Biochemist: A tyrosine near the target's C-terminus sits amid the residues our minibinder touches. The target is Dps, a DNA-binding ferritin-like protein.

Its sequence: MIEDLVSRVFAMRNAAHLAHWSTKSYAEHKALGKFYDELIDKIDSIIEAYQGWFGLIGEVRMIVMSKKDIAEAIRTDLTWMGANRDKICKKNTMMENLIDDLMQLYSTTHYKLVNLK

The starting binder: SEMERIINEDAEEIMEAYMQKLMSGKYGAQMALIITELTGSPAVKAAMARLKEEAKGMPREERRARIREFARKFAAEAQRQLAEALAQ

Structure prediction before any mutation:
């Protein structure tokens, strides 16, 4: 499960970076730039904690984001994280705090993309 | 336009502060999902768009007060939905 999270976050990070370059919206440009930078820091913290508690993760399959609407992609992966939160965190409080922090980043970024021009 | 950018920056500052406070509570994950459902809803998107249009004719303090009012109503609805979810 944790390897699937990493696959999704790396794909999202790359998709957000590409959208950051292609957008004509100043607000979207700023939001996406901050988003993909913060993503890497958060996933690094999550995986360091995970491996400290549960051992090395397995192989991560590198995937490419297929959705063209970056806001919808963010909402979709936020929903996936909510549905799989317990499987990812294994009742570990540190993992829960870190996953919730990642979910907050997705939620606030989604807001900026759909409600600010 | 510069005015649109300023309005967006005010809304981002104020709404993000309310959203972070909402998600910092005990049920942060559930709140993140509720907030995303609300911010993506046609009703909230339409209300924010109307507010931004009205704000173009407002002095800065009036604009920020109107955004805070919007944010308080948004937060109240998010808390109501969380309470409803927890009661089930």
């Amino acid at each position: 499960m944790i390897e699937d999270l990493v696959s999704r976050v790396f794909a999202m990070r790359n998709a957000a970076h590409l959208a950051h370059w292609s957008t004509k919206s100043y607000a979207e440009h700023k939001a996406l730039g901050k988003f993909y930078d913060e993503l890497i820091d958060k996933i690094d913290s999550i995986i360091e904690a995970y491996q400290g508690w549960f051992g090395l993760i397995g192989e991560v399959r590198m995937i490419v984001m297929s959705k063209k609407d970056i806001a919808e992609a963010i909402r979709t992966d936020l929903t996936w994280m909510g549905a799989n939160r317990d499987k990812i965190c294994k009742k570990n409080t540190m993992m829960e705090n870190l996953i919730d922090d990642l979910m907050q980043l997705y939620s606030t970024t989604h807001y900026k993309l759909v409600n600010l021009k | 336009s510069e005015m649109e950018r300023i309005i967006n920056e005010d809304a981002e500052e104020i709404m993000e502060a309310y959203m972070q406070k909402l998600m910092s509570g005990k049920y942060g994950a559930q709140m993140a999902l509720i907030i995303t459902e609300l911010t993506g809803s046609p009703a909230v998107k339409a209300a924010m768009a109307r507010l931004k249009e009205e704000a173009k004719g407002m002095p800065r303090e009036e604009r920020r007060a109107r955004i805070r009012e919007f944010a308080r109503k948004f937060a109240a609805e998010a808390q109501r939905q969380l309470a409803e979810a927890l009661a089930q």

Structural biologist: That is target Y111, met by binder M15, M19 and T39. The binder's first two helices make most of the contacts. Every structure and binding effect we discuss is computed, not measured.

Biochemist: Start with E12Y/L33W. Does it help or harm binding?

Structural biologist: The prediction is severe harm. In the parent sequence, our best so far, binder E12 forms a salt bridge with target K112, and L33 rests against target L78 and M103. Tyrosine removes the charge and tryptophan adds bulk, but the variant has no reliable placement to inspect.

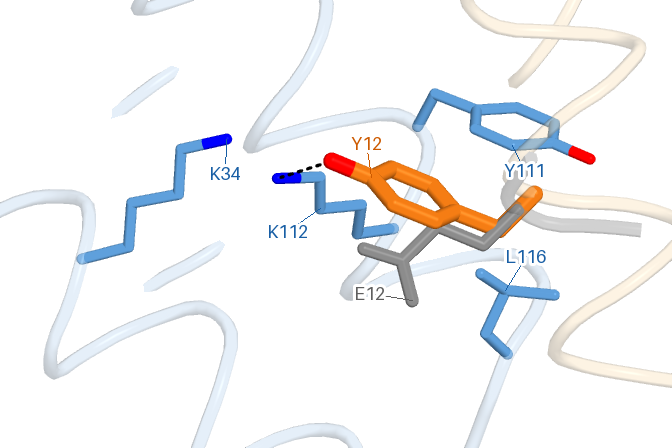
E12Y near target K112 and L116, with the old side chain gray, the new one orange and target residues blue. Only one of the repeated predictions is pictured each time, with dashes for its possible hydrogen bonds; only those that persist from model to model count as bonds in the text.

Biochemist: Is the binder worse after A32E/M48R?

Structural biologist: Yes, far worse in the model, with no dependable bound structure. Binder A32 lies against target M103, its backbone hydrogen-bonded to target S107, so glutamate may be too large or too polar there. Binder M48 only grazes the target.

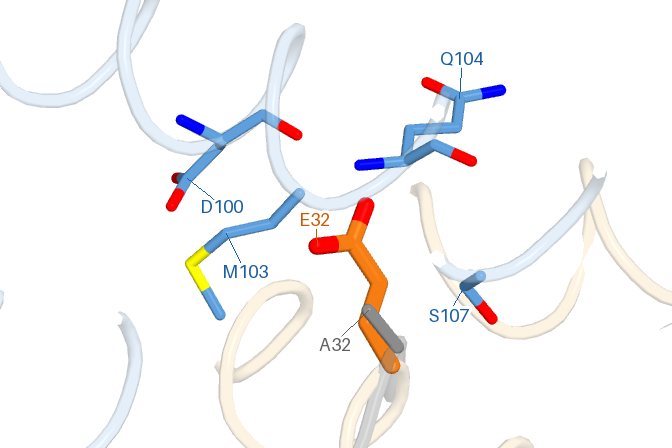
A32E beside target D100, M103, Q104 and S107.

Biochemist: Rate A11R/M19N: helpful, harmful or neutral?

Structural biologist: Very harmful, computationally, and the docking is uncertain. Binder A11 is marginal, but M19 covers target T108 and Y111. Short, polar asparagine probably replaces that greasy contact poorly.

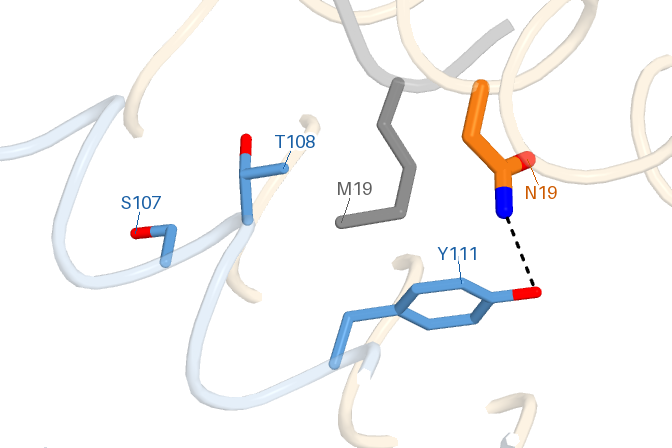
M19N with target S107, T108 and Y111.

Biochemist: Where does L33W/K45N land relative to the parent sequence?

Structural biologist: Far below it in predicted binding, again without a trustworthy arrangement. Binder K45 only brushes target V114 and N115, so I suspect the tryptophan, though no step tests it alone.

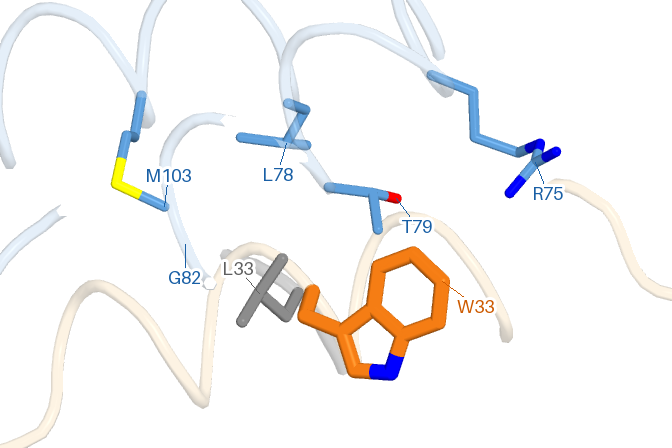
L33W among target R75, L78, T79, G82 and M103.

Biochemist: Tell me plainly what M19W/A32L does.

Structural biologist: It sharply weakens predicted binding. Binder W19 keeps target T108 and Y111 and hydrogen-bonds to S107. L32 touches target M103 and Q104, but its backbone bond to S107 is gone, as is binder M23's contact there. The extra bulk may pry the helices apart.

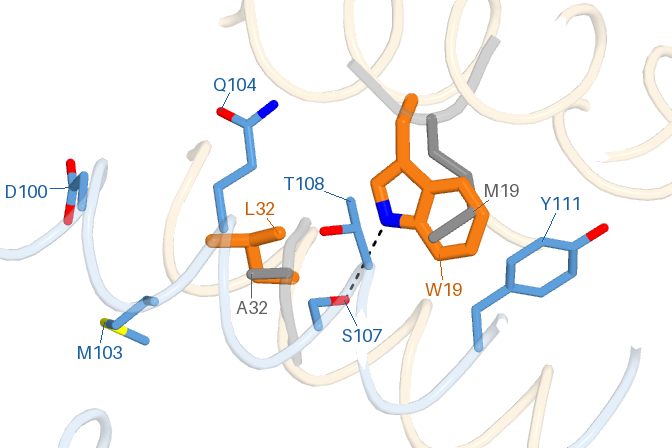
M19W/A32L facing target M103, Q104, S107, T108 and Y111.

Biochemist: Does A32L/M48L leave us with a worse binder?

Structural biologist: Yes, a much worse one is predicted, with no credible pose. Since binder M48 is peripheral, this adds to my suspicion that position 32 has little room against target M103 and S107.

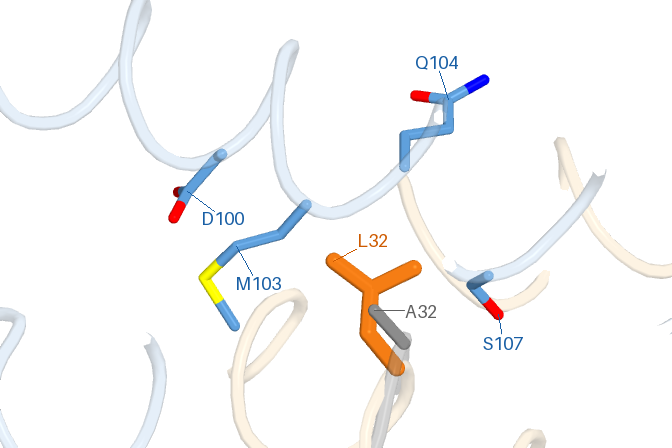
A32L next to target D100, M103, Q104 and S107.

Biochemist: How would you rate E12Q/L33F?

Structural biologist: It hurts modelled binding badly. Binder Q12 still touches target K112 and L116 but cannot form the salt bridge. F33 spreads onto target T79 and G82, and binder E37 pairs with target R75. However, binder A29 loses target R85 and A32 loses M103, suggesting the ring displaces its neighbours.

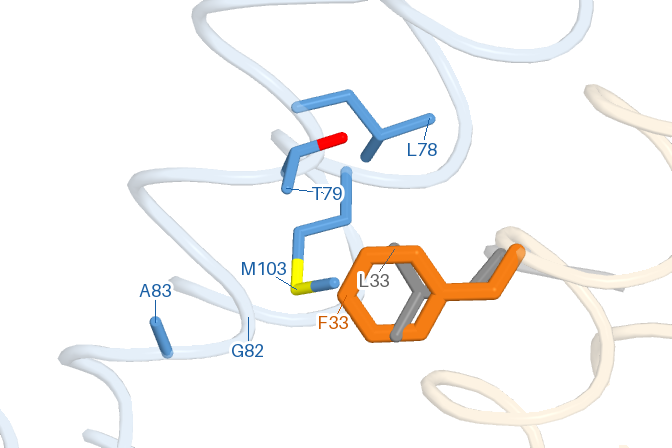
L33F against target L78, T79, G82 and M103.

Biochemist: Where does E12V/M23F fall?

Structural biologist: Above the parent sequence in predicted binding, so both substitutions carry forward. Binder V12 keeps target K112 and L116 without the salt bridge, which is evidently dispensable here. F23 holds target Q104 but leaves S107. Binder E16 and L33 gain packing on target K112 and G82, while T39 loses its backbone bond to target N115. These mixed changes don't clearly explain the gain.

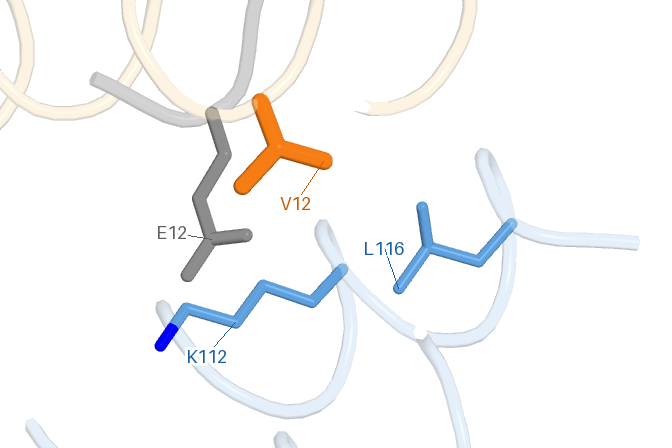
E12V beside target K112 and L116.

Biochemist: Does E16M/V44F help or harm?

Structural biologist: It helps, by prediction, and becomes the parent sequence. Binder M16 gives up a salt bridge to target K112 but lies along both K112 and T108. V44 has no lasting contact, whereas F44 reaches target Y111 and N115. Binder F23 adds target T108 and T39 regains its backbone bond, though some second-helix contacts lapse. Broader nonpolar coverage may be the benefit, from either substitution or both.

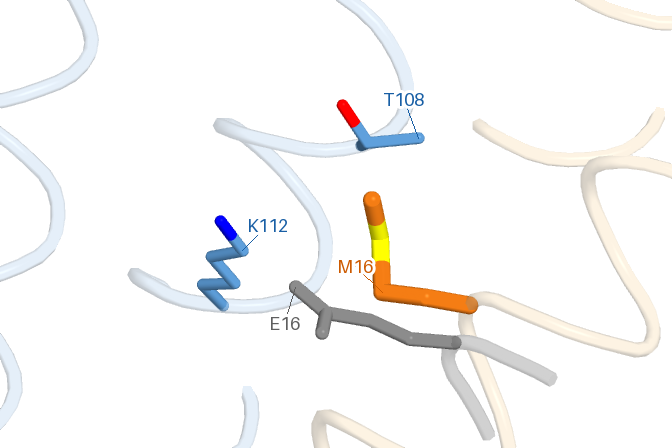
E16M alongside target T108 and K112.

Biochemist: Is binding worse with A29P/L33Y?

Structural biologist: Yes, the computed drop is large. Binder P29 keeps target R85 and M103 and adds D100. Y33 hydrogen-bonds to the backbone of target T79 and A83 but abandons L78 and M103, and binder A32 loses M103 too. Polar bonds may not repay that lost hydrophobic packing, and proline could also strain the helix.

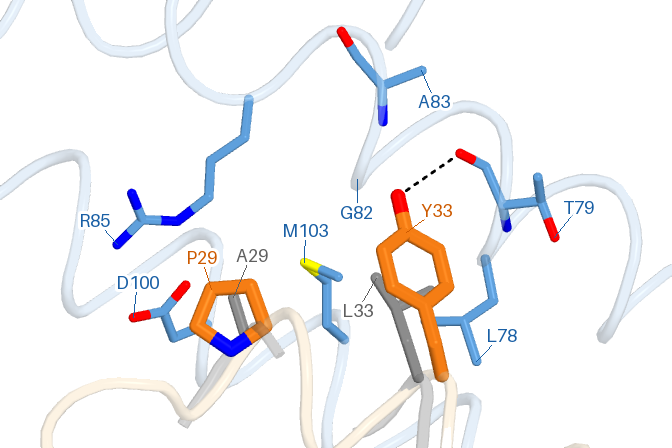
A29P/L33Y with target L78, T79, G82, A83, R85 and M103.

Biochemist: Your rating for M16L/T39G?

Structural biologist: It hurts predicted binding. Binder L16 keeps methionine's partners. G39 retains the backbone bond to target N115 but has no side chain for Y111. Binder M48 also leaves target Y111, R5 leaves target Y26, and N8 leaves target L116. Flexible glycine may loosen the fit.

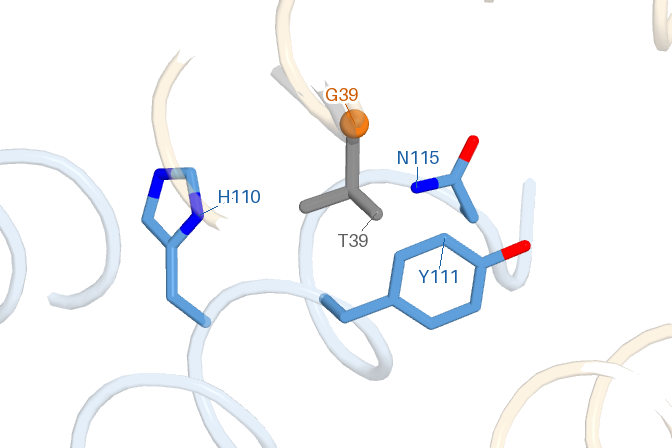
T39G near target H110, Y111 and N115.

Biochemist: Where does N8Q/A32D land?

Structural biologist: Far below the parent sequence, says the prediction, with no convincing complex. Glutamine modestly lengthens binder N8, which meets target L116. Aspartate puts charge where alanine nestles against target M103, which seems the likelier problem.

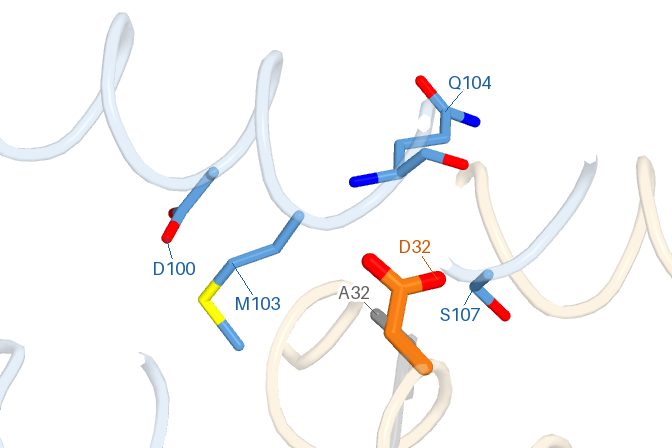
A32D facing target D100, M103, Q104 and S107.

Biochemist: Plainly, is A11L/V12E a help or a harm?

Structural biologist: A predicted help, and both substitutions stay. Binder position 11 exchanges a backbone hydrogen bond with target Y111 for leucine packing on L116. The restored E12 keeps valine's contacts and forms salt bridges with target K30 and K112. An acid suits those lysines, although this step can't separate the contributions.

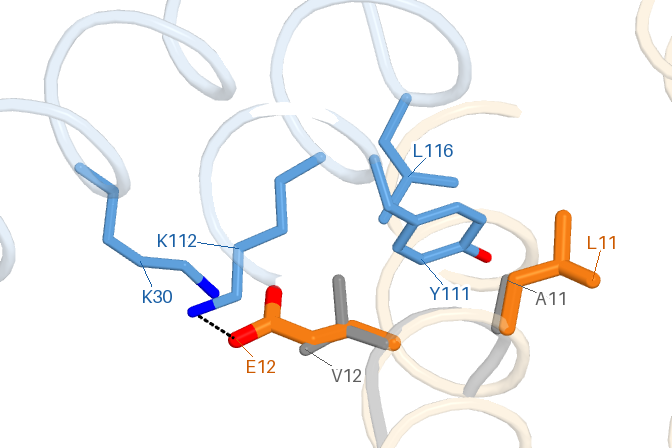
A11L/V12E among target K30, Y111, K112 and L116.

Biochemist: Does L11E/K52F make it worse?

Structural biologist: No, it is expected to bind about the same, and the parent sequence stands. Binder E11 scarcely reaches target L116. Position 52 trades a hydrogen bond to target N115's backbone for packing on K117, which binder N8 also gains. The changes may cancel, or neither may matter much.

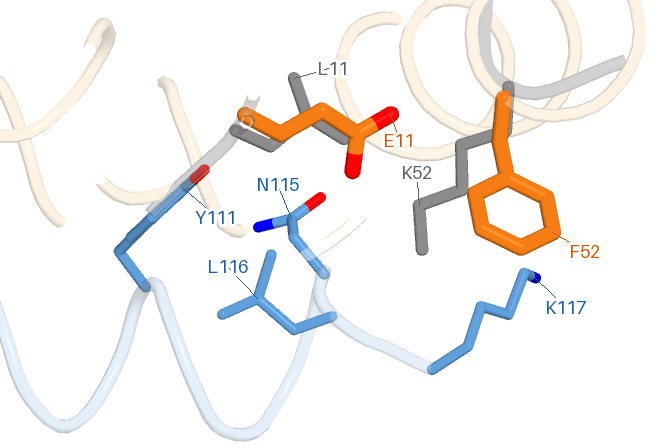
L11E/K52F with target Y111, N115, L116 and K117.

Biochemist: Rate A29F/K52H.

Structural biologist: It hurts in the model. Binder F29 touches target R85 and M103, just as alanine does. H52 loses the bond to target N115 and meets K117, much as F52 does without a net penalty. Crowding at 29 is possible, but the contacts don't settle it.

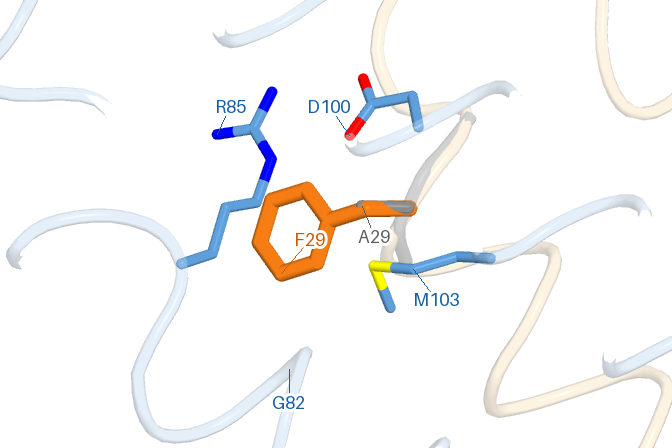
A29F beside target G82, R85, D100 and M103.

Biochemist: Where does M19R/G28S stand?

Structural biologist: Below the parent sequence in predicted binding. Binder R19 keeps target Y111 and hydrogen-bonds to S107 and T108, while S28, replacing a glycine that hardly makes contact, bonds to target D100. But binder E12, M16 and F23 lose packing on target L116, K112 and T108, respectively. Accommodating arginine may shift the first helix.

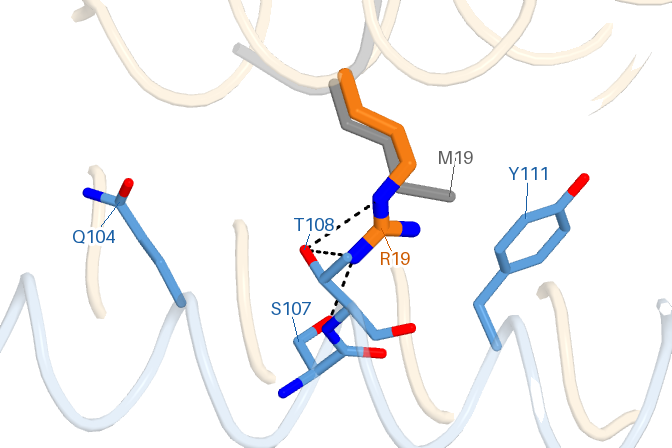
M19R against target Q104, S107, T108 and Y111.

Biochemist: Which design is best overall?

Structural biologist: The one carrying A11L/E16M/M23F/V44F. It is predicted to bind far better than the start, with a confidently modelled interface.

Its sequence: SEMERIINEDLEEIMMAYMQKLFSGKYGAQMALIITELTGSPAFKAAMARLKEEAKGMPREERRARIREFARKFAAEAQRQLAEALAQ

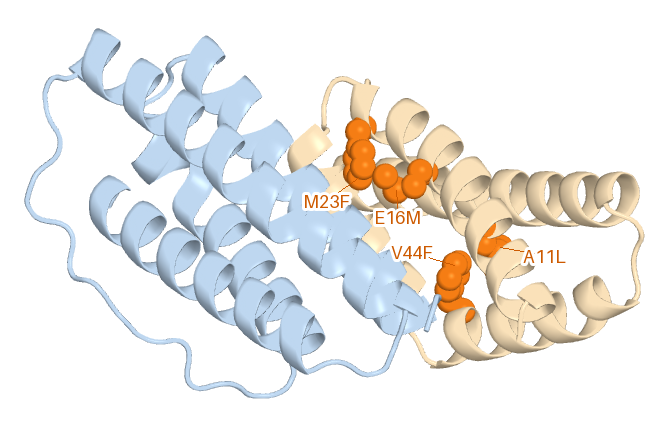
The final complex, with the target pale blue, the binder pale orange and side chains differing from the start as orange spheres.

Biochemist: So what does this target want from a binder?

Structural biologist: The predictions favor largely nonpolar cover around target Y111, from binder M15, M19, T39, F44 and M48, continued by M16 and F23 over target T108 and Q104. They favor an acid at binder 12 between target K30 and K112, though valine is workable. Binder 11 and 52 look more tolerant.

Along the second helix, they favor small alanines at 29 and 32, leucine at 33 against target L78 and M103, and the retained T36, which hydrogen-bonds to target S107.

They argue against larger or charged residues at binder 32, aromatics at 33, replacing A29 or M19, and glycine at 39. Substitutions always come in pairs, so each warning is an inference, best supported at 32 and 33. Overall, the predictions favor preserving close packing over adding hydrogen bonds at its expense.